# A nanobody interface on a bacterial SRPBCC family protein

The nanobody covers a surface of its target, a bacterial SRPBCC family protein, that centres on a helix near the C-terminus and extends onto neighbouring loops and strands. Small and aliphatic side chains form the middle of this patch, with charged ones around them.

Target sequence: MVWRVVEHDDRRWNVSIAAERRANSPHWTLVFSFRPADVGQRSIWATCPLSSASKAALFAQAERMSNDALAAILAEHLQ

Starting nanobody: QVQLQESGGGLVQPGGSLRLSCAASGFTFEDSVMSWVRQAPGEGREWVSSIIILIGRAFYAKSVKGRFTIARDNVKNTLYLLMDSLKSDDTAVYYCAKFDSRAPGLYSSWGQGTQVTVSS

Predicted structure:
């Protein structure tokens, strides 16, 4: 499911969001998946250095992130 | 209108430290991604560091990682660059820039720059 669309380098990227937790951890980590909107090819996965015991708190914080913040995370991952 | 003003540059000996500041106005600072970019004499602009203001997520160029720290103060709308263990290769004009993923070259606004000189 596409959560947002961001622009980077004159391309549109579909962004999906999930929370992941390792089996032995009480903490969830936010994960973004970036996929080019124009060409349905491979996703690029990026972890965000946010963690919380509350899944709802992570998603609430994600909703406050700007598209420029998401694009900055994507740009770092593409280098 | 976006305004960015750097300060804190100067002359320092190798191994020394400096703190740069960038006063920001004309936009919602907390919602922004802010960067430091430097330009040495006769060279192109080199990205140094960025920070996602809302969450405090910082990114660094390999050349400065472990020596420089980017920071912000949301109350004062101010971006900082704390530079330690300075080397002659760090000599440059340092610019504060507002990241904009839709802008050509990825920055929509620039400050005037502040000179950092590391002399042996």
């Amino acid at each position: 499911m596409v959560w947002r669309v961001v622009e980077h380098d004159d391309r549109r990227w579909n962004v999906s969001i999930a929370a992941e937790r390792r089996a032995n951890s009480p903490h969830w980590t936010l994960v973004f998946s970036f996929r080019p909107a124009d060409v349905g090819q491979r996703s690029i996965w990026a972890t965000c250095p946010l963690s919380s015991a509350s899944k709802a708190a992570l998603f609430a914080q994600a909703e406050r992130m700007s598209n420029d913040a998401l694009a900055a995370i994507l740009a770092e991952h593409l280098q | 209108q976006v305004q960015l003003q750097e300060s804190g540059g100067g002359l320092v000996q190798p191994g020394g430290s400096l703190r740069l500041s960038c006063a920001a106005s004309g936009f919602t600072f907390e919602d922004s991604v802010m960067s430091w970019v430097r330009q040495a004499p006769g060279e192109g602009r080199e990205w140094v560091s960025s920070i996602i203001i809302l969450i405090g997520r910082a990114f660094y160029a390999k050349s400065v990682k472990g020596r420089f720290t980017i920071a912000r103060d949301n109350v004062k709308n101010t971006l900082y660059l704390l530079m330690d263990s300075l080397k002659s290769d760090d000599t440059a004009v340092y610019y504060c820039a507002k990241f904009d993923s839709r802008a050509p070259g990825l920055y929509s606004s620039w400050g005037q720059g502040t000179q950092v000189t590391v002399s042996s």

Every statement about binding rests on prediction, with structures and outcomes alike computed rather than measured. Numbering is sequential along each chain and follows no antibody scheme. Each mutant is made from, and compared with, the best design so far, called the template.

## Charged contacts of CDR1 and CDR3

Binder Glu30, in CDR1, forms a salt bridge with target Arg64. The Glu30 to Asp substitution is predicted to be about neutral for affinity and is not kept. The shorter acid only grazes Arg64, which suggests that the bridge contributes little.

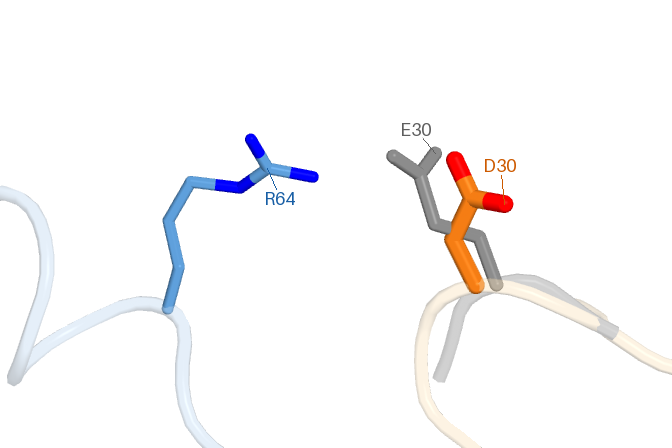
Glu30 to Asp beside target Arg64, with the old side chain in gray, the new one in orange and target residues in blue. Each close-up shows one of several predicted models, with close polar atoms joined by dashes; the discussion ignores those that don't recur across predictions.

In CDR3, Arg102 to Tyr is paired with Leu106 to Tyr. Arg102 lies against target Glu7 in a salt bridge, while Leu106 brushes target His8 and Asp9. Against the template, this mutant loses on predicted affinity. It has no reliably modelled pose, and the loss cannot be assigned to either tyrosine.

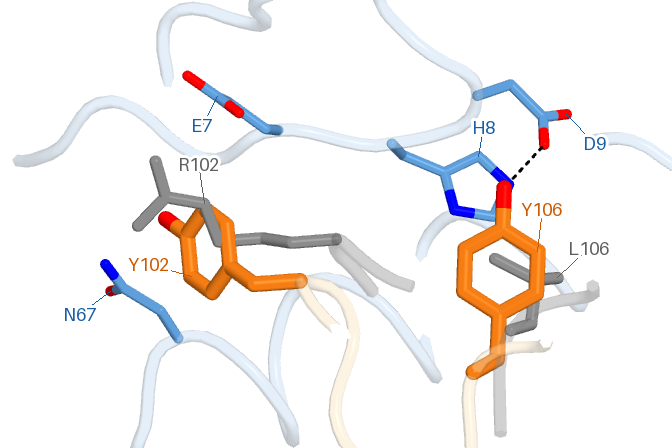
Arg102 to Tyr and Leu106 to Tyr, with target Glu7, His8, Asp9 and Asn67.

Arg102 to Ser, on its own, removes the charge that pairs with target Glu7. In this mutant, modelled binding is about as strong as in the template, which stays unchanged. Serine hardly reaches Glu7, so this salt bridge also appears dispensable.

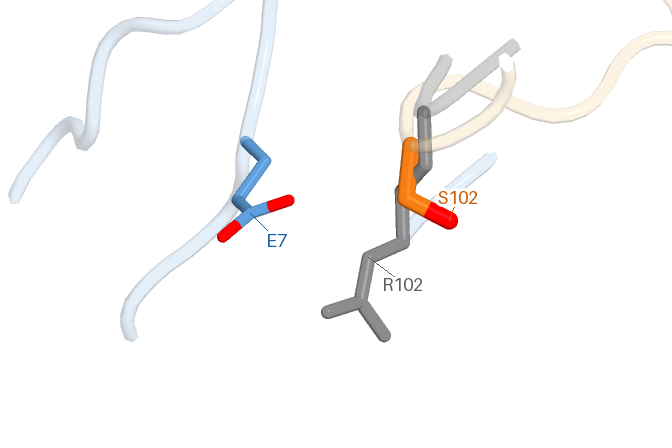
Arg102 to Ser beside target Glu7.

Binder Asp100 sits close to another negative charge, target Asp68. The Asp100 to Asn substitution leaves computed affinity essentially level and is not adopted. The amide makes only glancing contact with Asp68, and removing the presumed repulsion seems insufficient by itself to help.

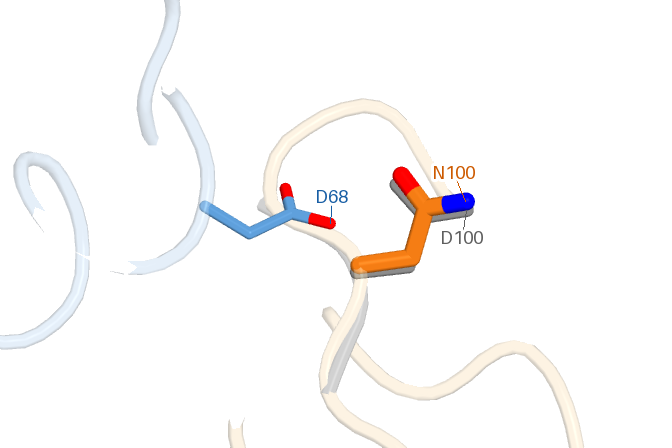
Asp100 to Asn beside target Asp68.

Arg102 to Asn puts a neutral amide in place of the binder's partner for target Glu7. The mutant loses to the template on predicted affinity and cannot be placed with confidence. Since serine gives up the same charge without penalty, the contacts do not explain this result.

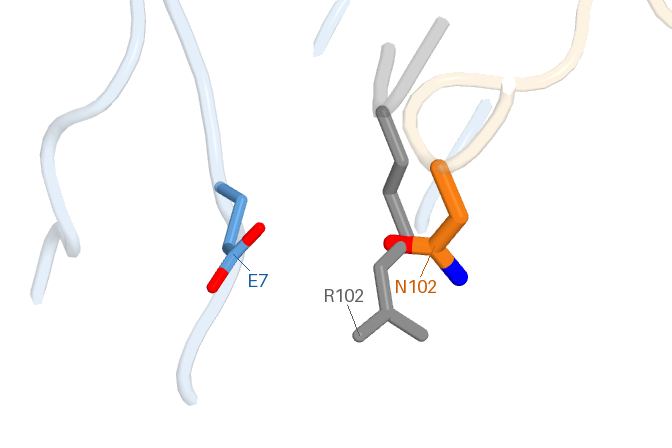
Arg102 to Asn beside target Glu7.

## The helix face and its adjoining loop

Binder Ile52, in CDR2, rests on Ala69 and Ile73 of the target helix. In the Ile52 to Val mutant, binding is predicted to be weaker than in the template. No dependable pose emerges, but losing a methyl group plausibly loosens the hydrophobic packing.

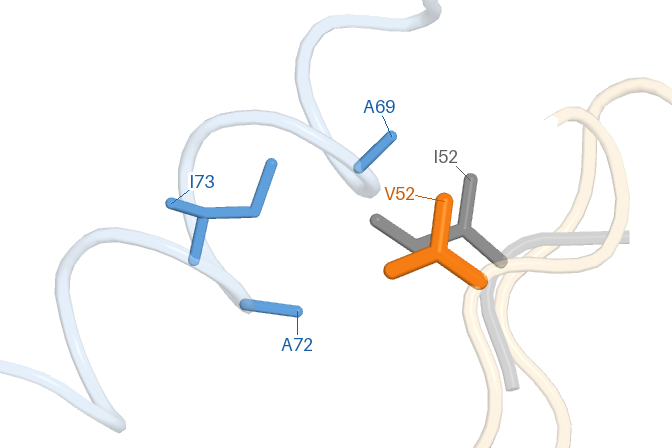
Ile52 to Val, with target Ala69, Ala72 and Ile73.

Phe59 to Tyr is combined with Ser101 to Met. Phe59 covers target Ala72, Ile73 and Glu76, while Ser101 hydrogen-bonds to the backbone of target Glu7 and, through both side chain and backbone, to target Asp68. Together the substitutions sharply reduce predicted affinity and leave the pose uncertain. Methionine may disrupt a compact polar site, although the added hydroxyl at position 59 could also be responsible.

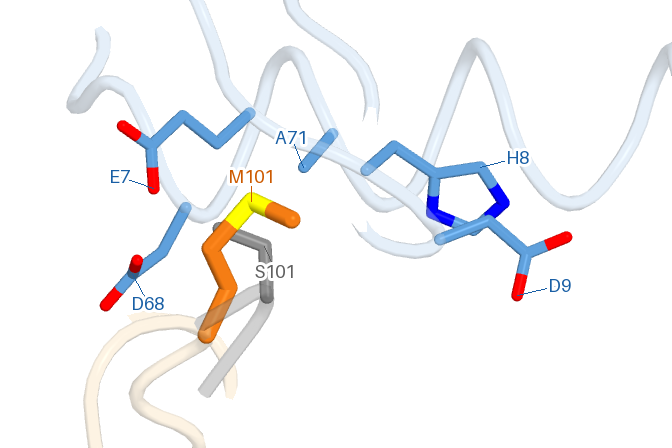
Ser101 to Met, with target Glu7, His8, Asp9, Asp68 and Ala71.

Ile52 to Met exchanges the branched side chain on target Ala69 and Ile73 for a longer, flexible one. Against the template, this mutant loses heavily on computed affinity. Its contacts are unresolved, but because methionine is also hydrophobic, shape probably matters here.

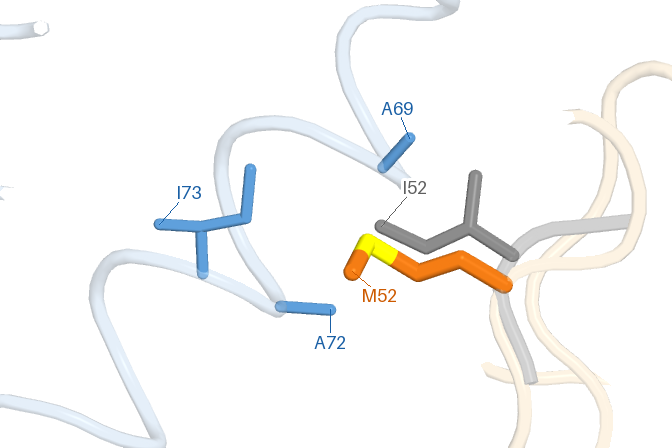
Ile52 to Met, with target Ala69, Ala72 and Ile73.

Ile52 to Phe brings an aromatic ring to the same two target residues. Binding in this mutant is expected to be far weaker than in the template, and the model finds no convincing arrangement. The space against the helix is probably too tight for the ring.

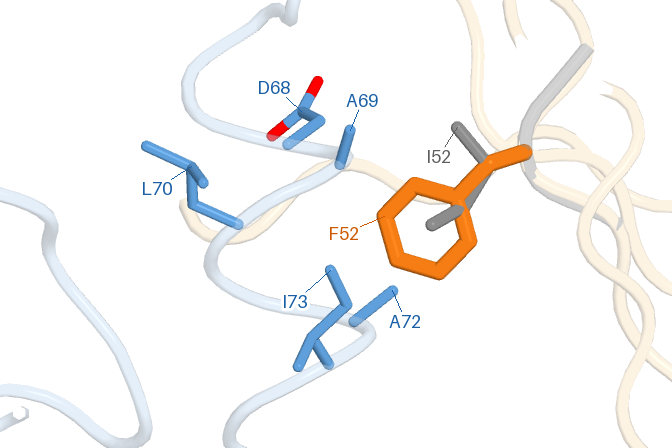
Ile52 to Phe laid onto the template's pose, with target Asp68, Ala69, Leu70, Ala72 and Ile73.

Glu30 to Asp returns alongside Phe99 to Tyr. Glu30 pairs with target Arg64, and Phe99, in CDR3, lies on target Asp68 and Ala71. The two substitutions are roughly neutral for predicted affinity, and neither is retained. Asp30 has no persistent contact, while Tyr99 lies on target Asp68 and Ala72, apparently preserving the ring's role.

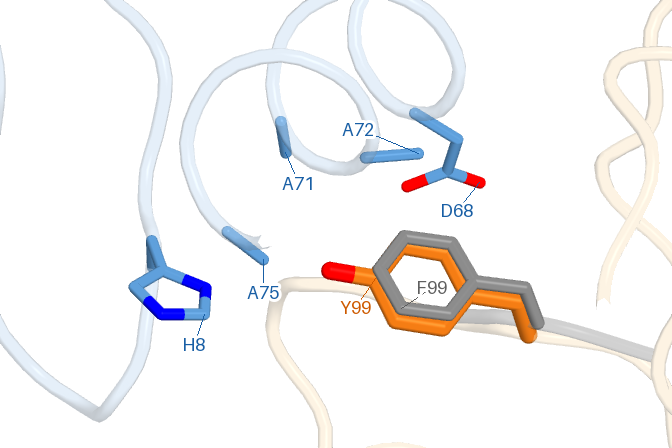
Phe99 to Tyr, with target His8, Asp68, Ala71, Ala72 and Ala75.

Phe99 to Leu removes the ring from target Asp68 and Ala71, and the accompanying Leu106 to Ile alters the light contact with target His8 and Asp9. This mutant falls far behind the template on modelled affinity, with no trustworthy pose. Loss of the broad aromatic surface is a reasonable explanation, but the mutations are not tested separately.

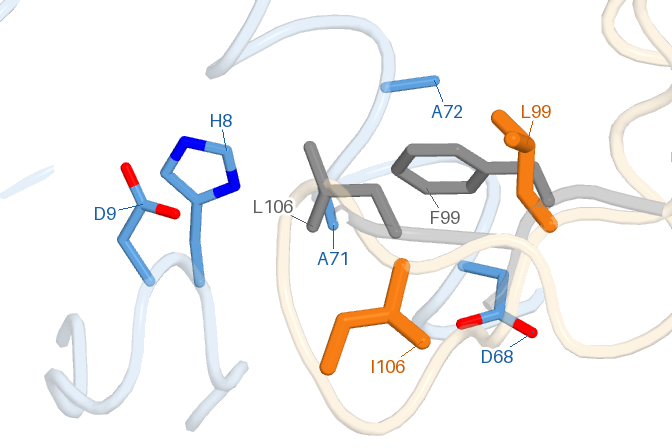
Phe99 to Leu and Leu106 to Ile laid onto the template's pose, with target His8, Asp9, Asp68, Ala71 and Ala72.

Binder Asp31 hydrogen-bonds through its backbone to target Ser66, in the loop before the helix. In the Asp31 to Asn mutant, predicted binding is about as strong as in the template, so Asp31 stays. The hydrogen bond persists, presumably because it does not involve the binder's side chain.

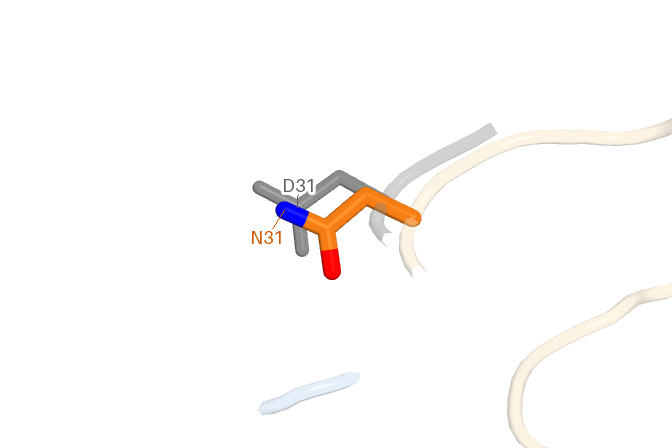
Asp31 to Asn, with no target residue near enough to be drawn.

## CDR3 and the neighbouring binder loops

Met34 to Leu, in CDR1, comes with Leu106 to Gly. Met34 has no lasting contact with the target, and Leu106 only skims target His8 and Asp9. The substitutions enhance predicted affinity, and this mutant becomes the template. Neither new residue steadily touches the target, so direct contacts do not explain the gain. Altered internal packing or CDR3 conformation may contribute, and neither mutation can be credited alone.

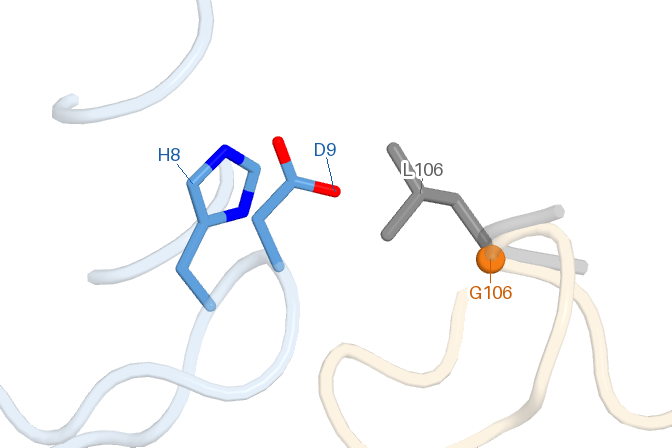
Leu106 to Gly, with target His8 and Asp9.

Asp100 to Arg reverses the binder's negative charge next to target Asp68. Against the template, this mutant wins on computed affinity and is carried forward. Arg100 forms a salt bridge with Asp68, and binder Asp31 gains one with target Arg64. Given the earlier tie with asparagine, the benefit probably comes from adding attraction rather than merely removing repulsion.

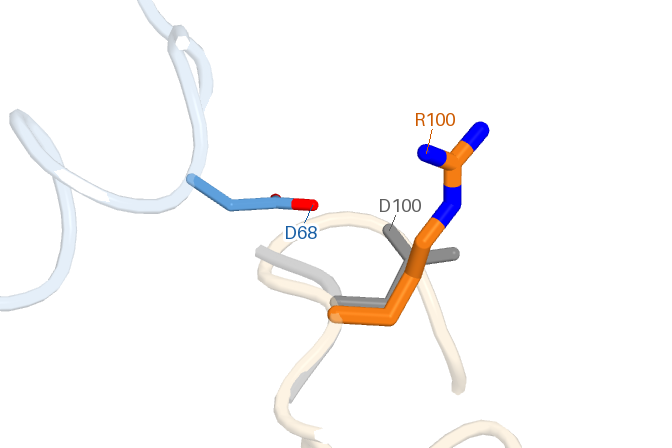
Asp100 to Arg beside target Asp68.

Leu54 to Tyr is joined by Phe99 to Asp. Leu54, in CDR2, leans on target Arg64 and Met65, and Phe99 now covers target Asp68, Ala71 and Ala72. In this mutant, modelled binding is far weaker than in the template, and the pose is doubtful. Replacing a ring with an acid beside Asp68 would likely cost packing and add repulsion, though the bulkier Tyr54 may share the blame.

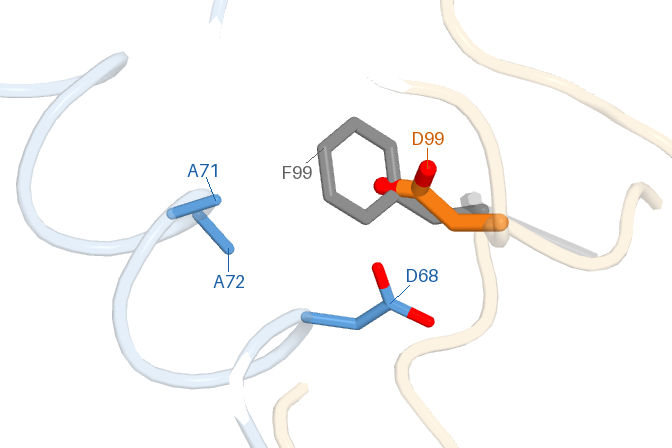
Phe99 to Asp laid onto the template's pose, with target Asp68, Ala71 and Ala72.

Ile55 to Met is paired with Ser101 to Ile. In the template, Ile55 touches target Pro49 and Leu50, and Ser101 hydrogen-bonds to target Glu7 and Asp68. These substitutions greatly reduce expected affinity, and no reliable contacts can be read. Both mutants that put a larger, nonpolar residue at position 101 fare badly, which implicates the loss of serine without isolating it.

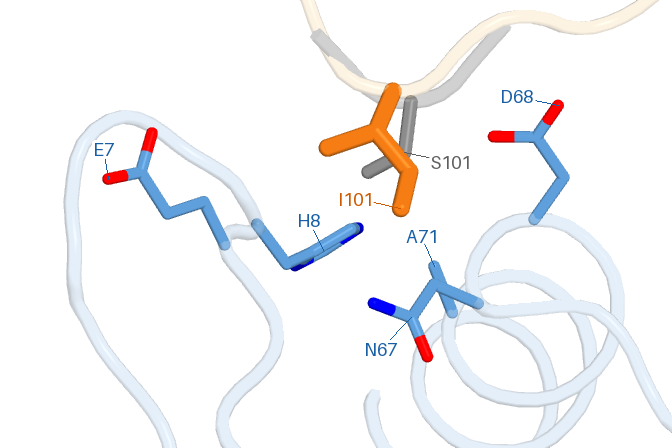
Ser101 to Ile, with target Glu7, His8, Asn67, Asp68 and Ala71.

## CDR2 between the target's strand and helix

Arg57 to Trp replaces a binder residue that hydrogen-bonds to the backbone of target Thr47, rests on target Pro49 and forms a salt bridge with target Glu76. The mutant beats the template on predicted affinity and takes its place. Trp57 spreads across target Thr47, Cys48, Pro49, Ile73 and His77. Nearby, binder Ile55 trades target Pro49 for Gln61 and Met65, while binder Val33 and Phe59 lose contact with target Asp68 and Ala72, respectively. The broad indole, spanning strand, loop and helix, probably buries enough surface to outweigh the lost polar bonds.

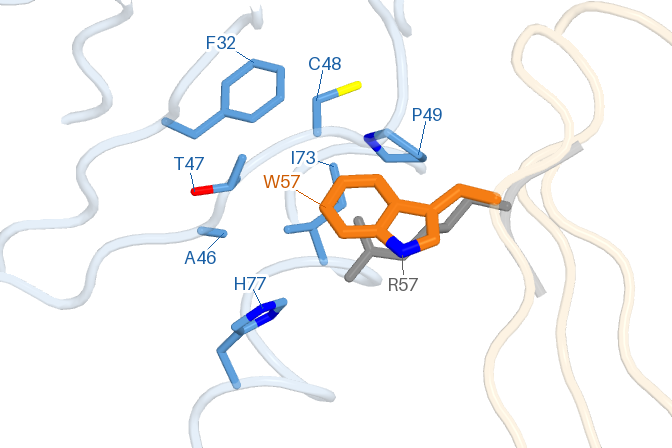
Arg57 to Trp, with target Phe32, Ala46, Thr47, Cys48, Pro49, Ile73 and His77.

Ile52 to Val is now combined with Arg102 to Leu. Ile52 still rests on target Ala69 and Ile73, and Arg102 pairs with target Glu7. In this mutant, computed binding is about as strong as in the template, which is retained. Val52 keeps only Ala69, Leu102 lies against Glu7, and binder Trp57 gains contact with target Phe32 and Ala46. This extra packing may offset the earlier cost of valine, but the altered template and the second mutation cannot be disentangled.

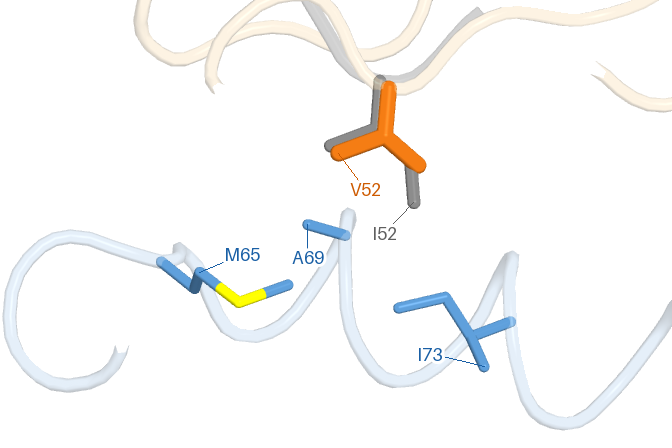
Ile52 to Val, with target Met65, Ala69 and Ile73.

## The interface as a whole

The best design carries Met34 to Leu, Arg57 to Trp, Asp100 to Arg and Leu106 to Gly. It is predicted to bind far better than the starting nanobody, with a confidently modelled interface.

Final nanobody: QVQLQESGGGLVQPGGSLRLSCAASGFTFEDSVLSWVRQAPGEGREWVSSIIILIGWAFYAKSVKGRFTIARDNVKNTLYLLMDSLKSDDTAVYYCAKFRSRAPGGYSSWGQGTQVTVSS

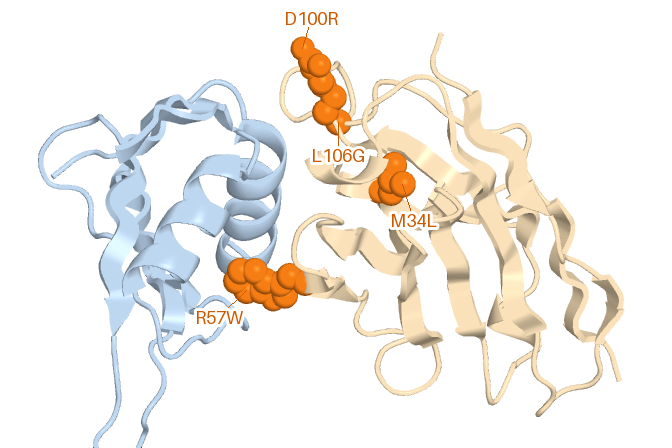
The whole final complex, with the target in pale blue, the binder in pale orange and side chains that differ from the start as orange spheres.

The predictions favor a binder that fits hydrophobic side chains closely against the target helix. Isoleucine suits binder position 52, an aromatic ring (Phe or Tyr) suits position 99, and tryptophan at 57 extends the packing to the adjoining strand and loop. Binder Val33, Leu54, Ile55 and Phe59 complete this surface, although their individual contributions are untested. In CDR3, the favored residues are a small, hydrogen-bonding serine at 101 and arginine at 100, even though the latter's salt bridge to target Asp68 is not among the final model's contacts. Leu34 and Gly106 are favored as a pair.

The salt bridges from binder positions 30 and 102 appear less important, though not every replacement at 102 is tolerated. The predictions argue most directly against longer or bulkier side chains at 52. On the less certain evidence of double mutants, they also argue against removing the ring at 99 or placing a large nonpolar residue at 101.